# Side-chain changes in a minibinder against a bacterial DNA methyltransferase

The target was a bacterial DNA (cytosine-5-)-methyltransferase.

Target sequence: MLVLSLFPGIGLLDRGFEDAGFCVVRGPDLIFGGDIRRFRVPAGRFEGIIGGPPCQDFSKARRSAQTGEGGEMLREFVRVVDEAKPQWWLAENVPGVPDIRIEGYSWQRLDLNAAEFGHDQRRLRHVQFGSLDGAPLRIDRRKTPASNATVLANDDRPLAEMAVLQGLPPDFDIPAFTRGALARAIGNGVPYGMAYALAQAVRNRAPGVTLCACSCGRPVTGRRVYYSGACRKRVFDRRRRFVEHPLLDMFRPC

Starting binder: MEKKKLYFFAEGELIEVNILQGSYQYGDDVARIFVLSKEDKEELKKVLKKKGLENKNIKIEVID

Modelled complex:
């Protein structure tokens, strides 16, 4: 159950996997002086790879495509997967991330909101998952009472409140960080409840399941494409918003 | 308390040791291992020496 974590940040995704019983080995992140471009990994040592390549490059995708620098961290994520040959990989980013298609792995995309996992915030995350065995993730989503809050990376909200919104203790601190750097690191993390649910879904994969095209993680039967009419409507509304407002989330928490 | 496996990268190699308690932070040029007591630090130093790893760039820090 050995898992390699790339771009771990302050380790919120990693903690979710650790609490689900995985042994997580934290890899490179620039905030701690680790450069993935210099990182090499032996094959066959890790069951899985998790990570969230920096999202700002994809928020500038049109401009970055003109310069050729967009997606570099995504390419490095793919390189490490190719080197390590894990049984599965999981990537988390904001909306707008390109599809991560890696030879020999299945591909699945999940569109998740932190509010569906016990957090008092609306925070959309795009999760991509690939496996050698083809077994997909199935996510147990619940209605939560708190979908009105939004965590913003440059919000003037107190640090203790930001920490609690992400599932951290209110006195969470990294002494070497400035308050601004700490706020960004907290805001960039995967909310803990979502991280734990993803880790449990990895442990509980079931082969042969067909999933809703809305990327909610719910199973569908027969020839159905969507779990519900609400799922179909979400896909329609999401497509329209992305076409009209692709950079609206540029300064939102990752 | 029971010893557990700690995995870390040092100079491009994935290393496994048995340790009572501890954690690890990746660095390009140094593996930083955090332990909870001076006794644990000295024990880990002995384990690393016995494995021939004393010359690798590994920094062991005690946290209170």
């Amino acid at each position: 159950m050995l898992v390699l974590s790339l771009f771990p940040g302050i380790g919120l995704l990693d903690r979710g996997f650790e609490d689900a019983g995985f042994c997580v080995v934290r890899g490179p992140d620039l905030i701690f002086g680790g450069d993935i471009r210099r990182f090499r990994v032996p094959a066959g040592r890790f069951e899985g790879i998790i990570g969230g390549p920096p999202c700002q490059d994809f928020s500038k995708a049109r401009r970055s495509a003109q310069t050729g620098e967009g997606g570099e961290m995504l390419r490095e994520f793919v390189r490490v997967v190719d080197e390590a040959k894990p049984q599965w990989w999981l990537a988390e980013n904001v909306p707008g991330v390109p599809d991560i298609r890696i030879e020999g792995y299945s591909w699945q995309r999940l569109d998740l909101n932190a509010a569906e996992f016990g957090h008092d915030q609306r925070r959309l995350r795009h999760v991509q998952f690939g496996s050698l065995d083809g077994a997909p993730l199935r996510i147990d989503r619940r209605k939560t009472p708190a979908s009105n809050a939004t965590v913003l990376a440059n919000d003037d909200r107190p640090l203790a409140e930001m920490a609690v919104l992400q599932g951290l203790p209110p006195d969470f601190d990294i002494p070497a960080f400035t308050r601004g750097a700490l706020a960004r690191a907290i805001g960039n993390g995967v909310p803990y409840g979502m991280a734990y649910a993803l880790a449990q879904a990895v442990r509980n994969r079931a082969p042969g399941v067909t999933l809703c095209a809305c990327s909610c993680g719910r199973p569908v039967t027969g020839r159905r494409v969507y779990y519900s009419g609400a799922c179909r409507k979400r896909v329609f509304d999401r497509r329209r918003r992305f076409v009209e407002h692709p950079l609206l989330d540029m300064f939102r928490p990752c | 308390m029971e010893k557990k496996k700690l995995y870390f990268f040092a100079e491009g190699e994935l290393i496994e040791v048995n340790i009572l308690q501890g954690s690890y932070q990746y660095g390009d040029d140094v593996a930083r291992i955090f332990v909870l007591s001076k006794e644990d630090k000295e024990e880990l130093k002995k384990v690393l020496k016995k494995k021939g790893l004393e010359n690798k760039n590994i920094k062991i820090e005690v946290i209170d």

Every structure and binding effect described here was predicted by computation, not measured.

## Trial 1

F9I+L20K was predicted to stabilize the complex relative to the starting design and became the baseline. In the binder's first strand, Phe9 had rested against target Leu4, Val25, Phe39 and Phe46, whereas the smaller Ile9 kept only the phenylalanines. Loop position 20 made no lasting contact as either residue. Binder Tyr24 gained packing and a hydrogen bond with target Arg26, while binder Tyr26 and Asp28 lost contacts around target Gly34 and Asp35. Isoleucine may suit both the strand and the hydrophobic patch, but neither change was tested alone.

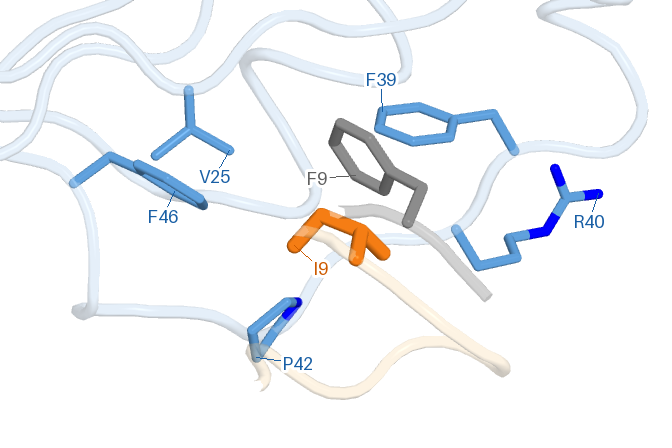
F9I near target Val25, Phe39 and Phe46, with the old binder overlaid on the new pose, the old side chain gray, the new one orange and target residues blue. In every panel, a dashed line is a polar contact in that particular model; a bond that most other predictions lack is treated as absent in the text.

## Trial 2

K5R was predicted to destabilize the complex and was dropped. Lysine and arginine at this first-strand position made the same backbone hydrogen bond to target Cys254, so the contacts did not explain the loss.

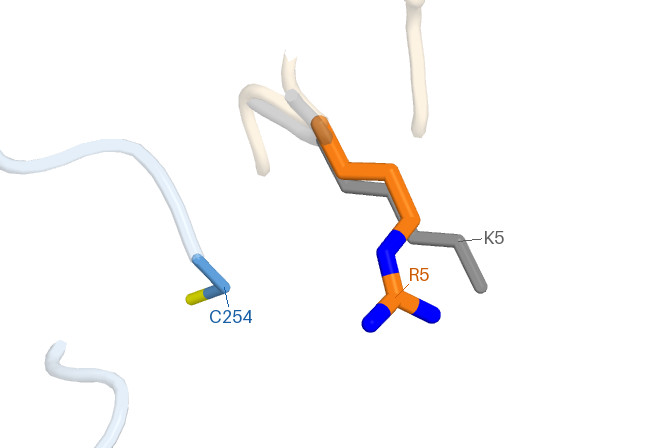
K5R beside target Cys254.

## Trial 3

With L36F, the prediction was a less stable complex. Binder Leu36, in a loop, had no persistent partner, while phenylalanine reached target Leu248. The ring may have cost more to accommodate than its hydrophobic contact returned, and leucine stayed.

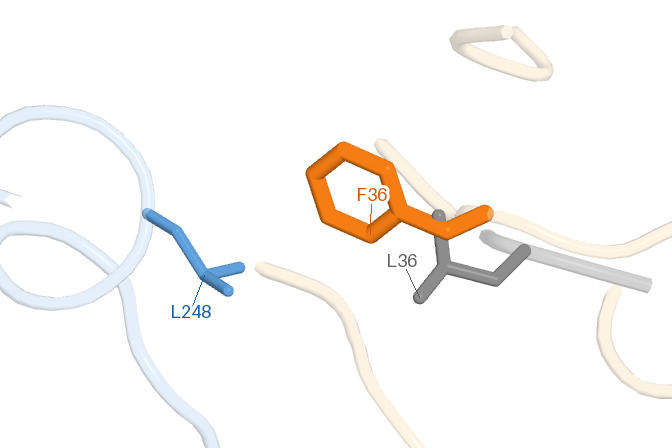
L36F beside target Leu248.

## Trial 4

G27T was predicted to stabilize the complex and joined the baseline. Like glycine, threonine in the binder's third strand only grazed target Phe32, Gly33 and Gly34, but neighbouring binder Asp28 gained a backbone hydrogen bond with target Asp35. Threonine favors extended strands, so it plausibly steadied this segment for backbone pairing.

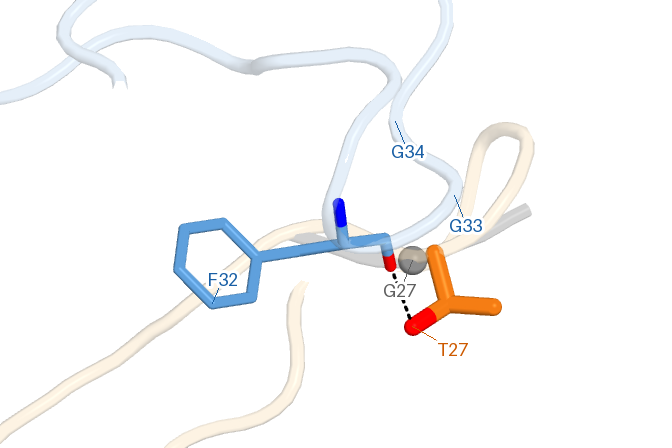
G27T alongside target Phe32, Gly33 and Gly34.

## Trial 5

I9M+Q21E was predicted to destabilize the complex strongly and was discarded. In the baseline, binder Ile9 lay against target Phe39, Val41 and Phe46; the more flexible methionine retained only Phe46. Binder Glu21 formed a salt bridge with target Arg26 from a previously unengaged loop position. The pose shifted, however, and the binder lost Gln25's packing on target Phe32, along with backbone hydrogen bonds from Tyr26 to target Gly34 and from Asp28 to target Gly33. Either change could have caused the shift.

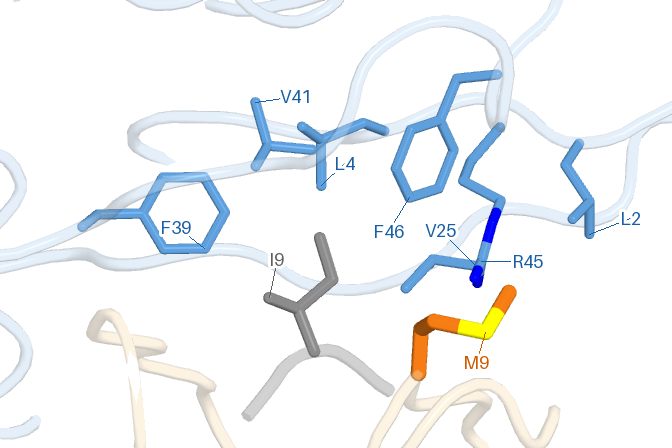
I9M among target Val25, Phe39, Val41 and Phe46.

## Trial 6

G22F destabilized the modelled complex, so the baseline stood. Binder Gly22 had brushed target Phe251 and Arg252, but phenylalanine found no steady partner. Binder Ile9 gained contact with target Val25, while Asp28 lost its backbone bond to target Asp35. This loop may need the flexibility or small size of glycine.

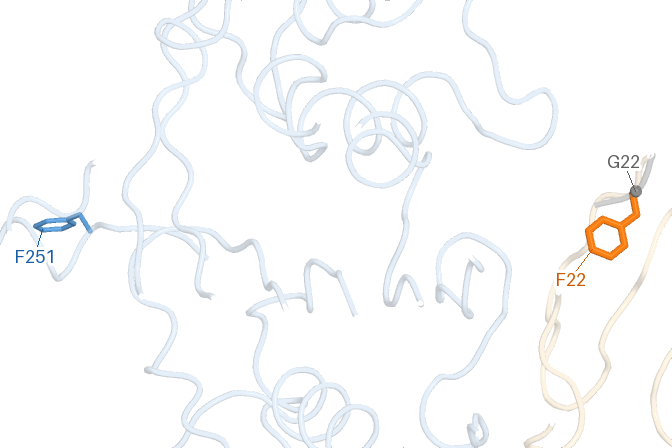
G22F near target Phe251.

## Trial 7

For K5H+E13R, a large destabilization was predicted, and neither change was kept. Binder His5 preserved the backbone bond to target Cys254. In the second strand, Arg13 gave up glutamate's faint contact with target Pro42, and binder Asp28 lost its backbone bond to target Asp35. These modest differences did not readily explain the size of the effect or show which change was responsible.

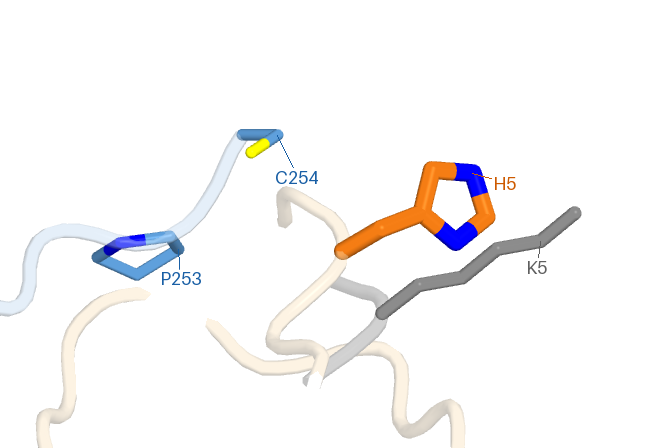
K5H beside target Pro253 and Cys254.

## Trial 8

K5A+I9L was predicted to destabilize the complex severely and was set aside. Binder Ala5 still bonded to target Cys254 through its backbone. Leu9 held target Phe39 and Phe46 but let go of Val41. Although binder Tyr24 gained packing on target Val25, the backbone bonds from binder Tyr26 and Asp28 to target Gly34 and Asp35 disappeared. That weakened pairing may have mattered, but this trial could not separate the changes.

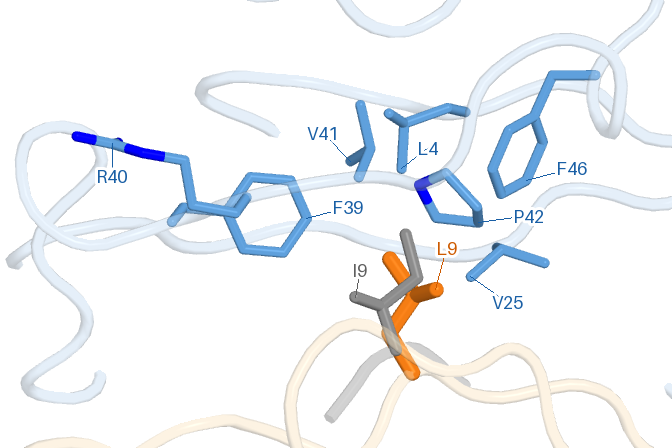
I9L among target Val25, Phe39, Val41 and Phe46.

## Trial 9

The change G12E was predicted to destabilize the complex, and glycine remained. Binder Gly12, in the loop between the first two strands, had skimmed target Arg40, Val41 and Pro42. Glutamate leaned on Arg40 without forming a salt bridge, and binder Asp28 lost its backbone bond to target Asp35. The turn may depend on a backbone shape that glycine adopts more easily.

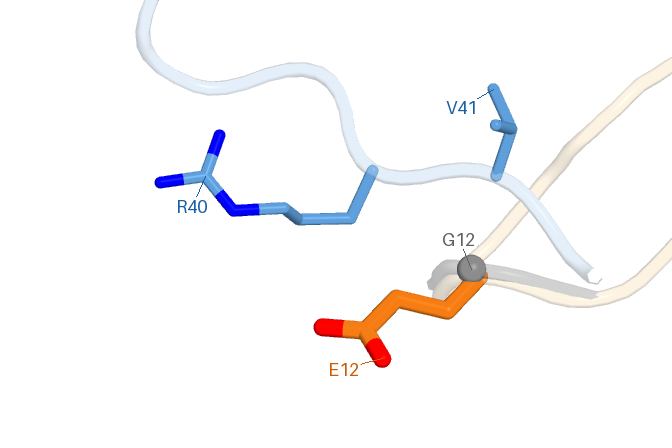
G12E near target Arg40 and Val41.

## Trial 10

On its own, I9L was predicted to destabilize the complex strongly and was rejected. Binder Leu9 exchanged target Val41 for Val25 while keeping Phe39 and Phe46. Binder Ser23 and Thr27 gained packing on target Leu248 and Phe32, respectively, but the backbone bonds to target Gly34 and Asp35 were lost as in trial 8. Moving the side chain's branch point was thus enough for a large penalty without K5A, suggesting that shape mattered here beyond hydrophobicity.

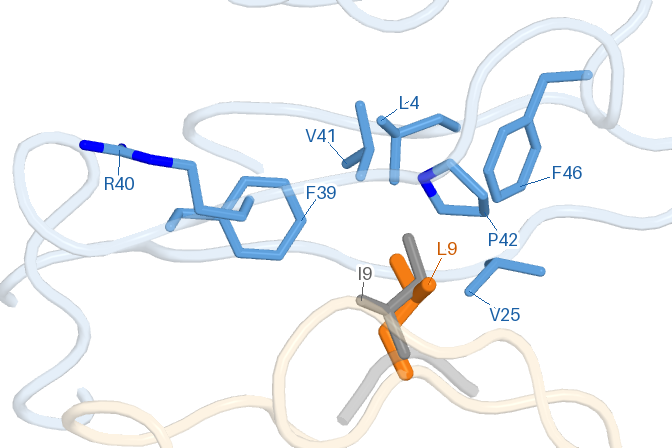
I9L with target Leu4, Val25, Phe39, Val41 and Phe46.

## Trial 11

A31P was predicted to stabilize the complex and was carried forward. Neither residue at this position in the binder's fourth strand engaged the target. The only new interaction brought binder Asp28 near the like charge of target Asp35, which did not explain the gain. Proline may have helped by restricting the backbone just after the loop carrying binder Asp28 and Asp29.

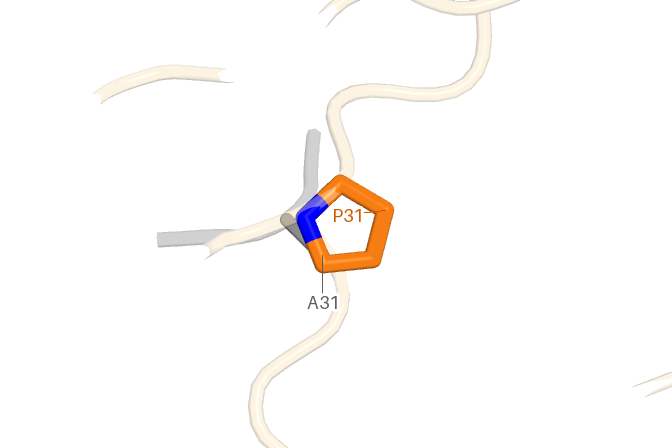
A31P, with no target residue near enough to draw.

## Trial 12

E2K left the predicted stability essentially unchanged and was not adopted. Binder position 2 had no lasting target contact with either charge, consistent with a tolerant site near the chain's end.

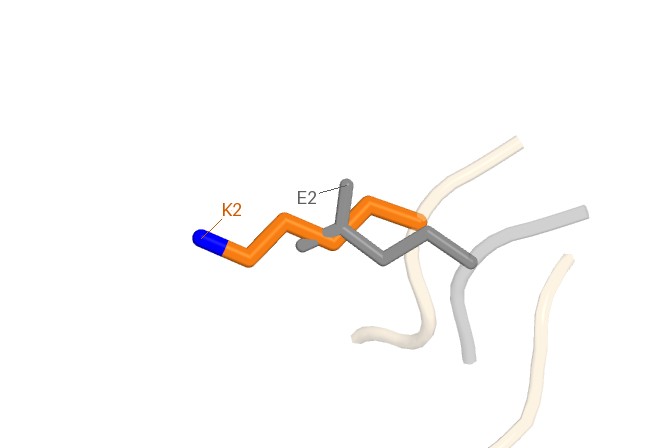
E2K, with no target residue within drawing range.

## Trial 13

Y26A was predicted to destabilize the complex, so tyrosine was retained. In the third strand, binder Tyr26 had packed against target Gly27, Pro28 and Phe39 and hydrogen-bonded to the backbones of target Arg26 and Gly34. Alanine merely touched target Arg26 and Gly27. Binder Asp28 also lost its backbone bonds to target Gly33 and Asp35, and Asp29 came away from target Arg38. New contacts from binder Val35 to target His245 and Leu248 did not compensate. The ring probably anchored both its strand and the following loop.

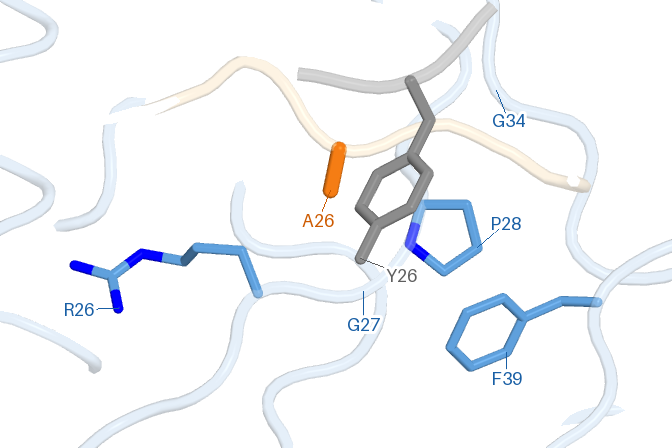
Y26A among target Arg26, Gly27, Pro28, Gly34 and Phe39.

## Trial 14

Together, E2K+E61K destabilized the computed complex, and the baseline held. Neither binder position contacted the target steadily before or after, yet binder Asp28 lost its backbone bonds to target Gly33 and Asp35, along with its closeness to the latter's charge. Since E2K alone had been neutral, the fifth-strand change E61K or the combined charge reversal was the likelier cause.

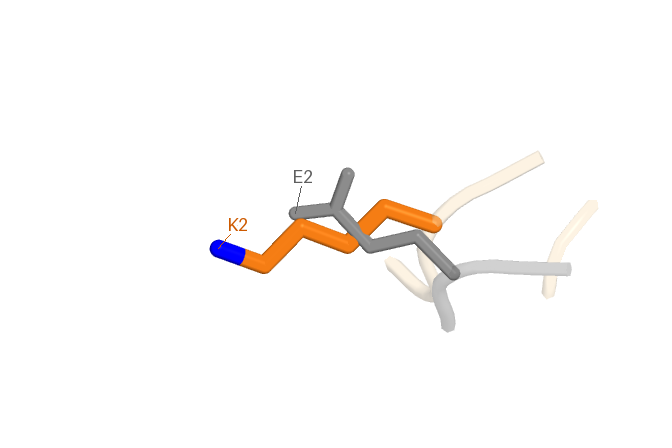
E2K, with no target residue close enough to appear.

## Trial 15

No appreciable change in stability was predicted for E13Q, and glutamate stayed. Glutamine lost only a glancing contact with target Pro42, suggesting that the negative charge at binder position 13 contributed little.

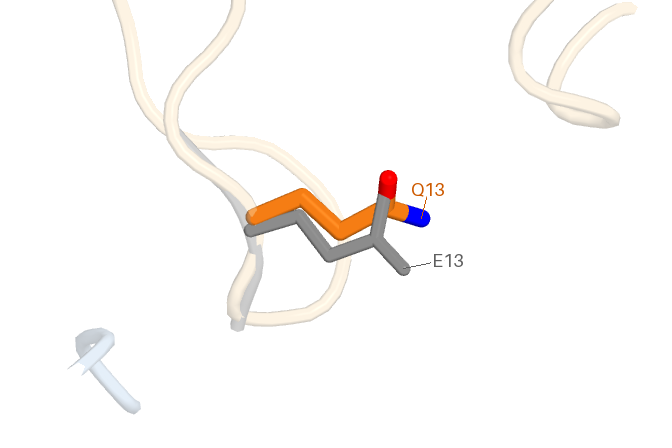
E13Q, with no target residue near enough to show.

## Trial 16

I9F+T27G, restoring two starting residues, was predicted to destabilize the complex greatly and was not kept. Binder Phe9 retained target Phe39, Val41 and Phe46 and added Val25 and Pro42, while Gly27, like threonine, only skirted the target. However, binder Leu14 lost its packing on target Arg45, and Tyr26 and Asp28 lost backbone bonds to target Gly34 and Gly33. The bulkier ring, the looser strand or both may have disturbed that pairing.

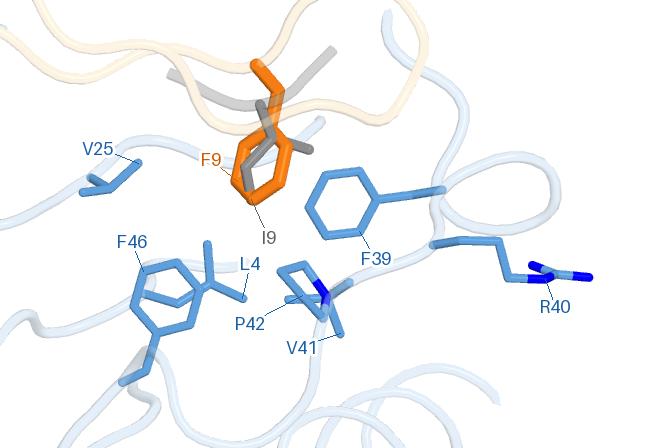
I9F among target Val25, Phe39, Val41, Pro42 and Phe46.

## The resulting design

The best design carried F9I+L20K+G27T+A31P. It was predicted to form a far more stable complex than the starting binder, with a confidently modelled interface.

Final binder: MEKKKLYFIAEGELIEVNIKQGSYQYTDDVPRIFVLSKEDKEELKKVLKKKGLENKNIKIEVID

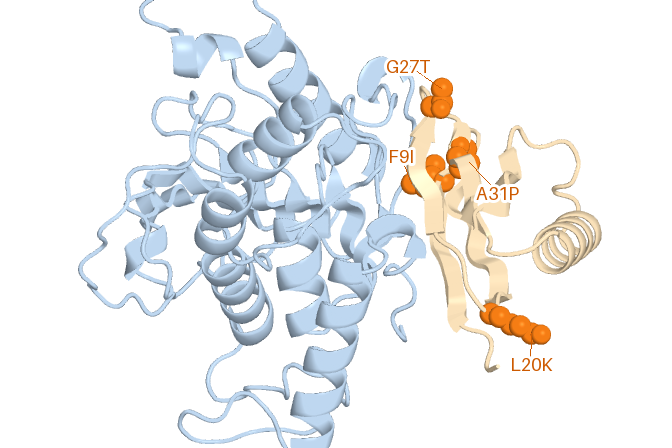
The final complex, with the target pale blue, the binder pale orange and side chains that differ from the start as orange spheres.

## What the target wants

The predictions favored hydrophobic binder side chains: Tyr7 against target Leu2, Cys23, Val25 and Cys254; Ile9 against target Phe39, Val41 and Phe46; and Leu14 against target Val25, Arg45 and Phe46. Binder Leu36 and Ile63 covered target Leu248. Isoleucine was preferred at position 9, where every trial replacing it lost the backbone bond to target Gly34, although only leucine was tested alone.

They also favored a well-ordered third strand and adjoining loop, with aromatic Tyr26 as the binder's anchor and Thr27 and Pro31 as apparent supports. Binder Tyr26 and Asp28 paired with the target backbone from Gly33 to Asp35, and acidic Asp28 formed a salt bridge with target Arg38. Binder Ser23, Tyr24, Gln25 and Asp29 met target Leu247, Arg26, Phe32 and Arg38, respectively.

The predictions disfavored trimming binder Tyr26 to alanine, putting large side chains in place of Gly12 or Gly22, and swapping Lys5 for arginine or Leu36 for phenylalanine. Once backbone pairing with the target's Gly33 to Asp35 loop was in place, added side-chain contacts never made up for disrupting it.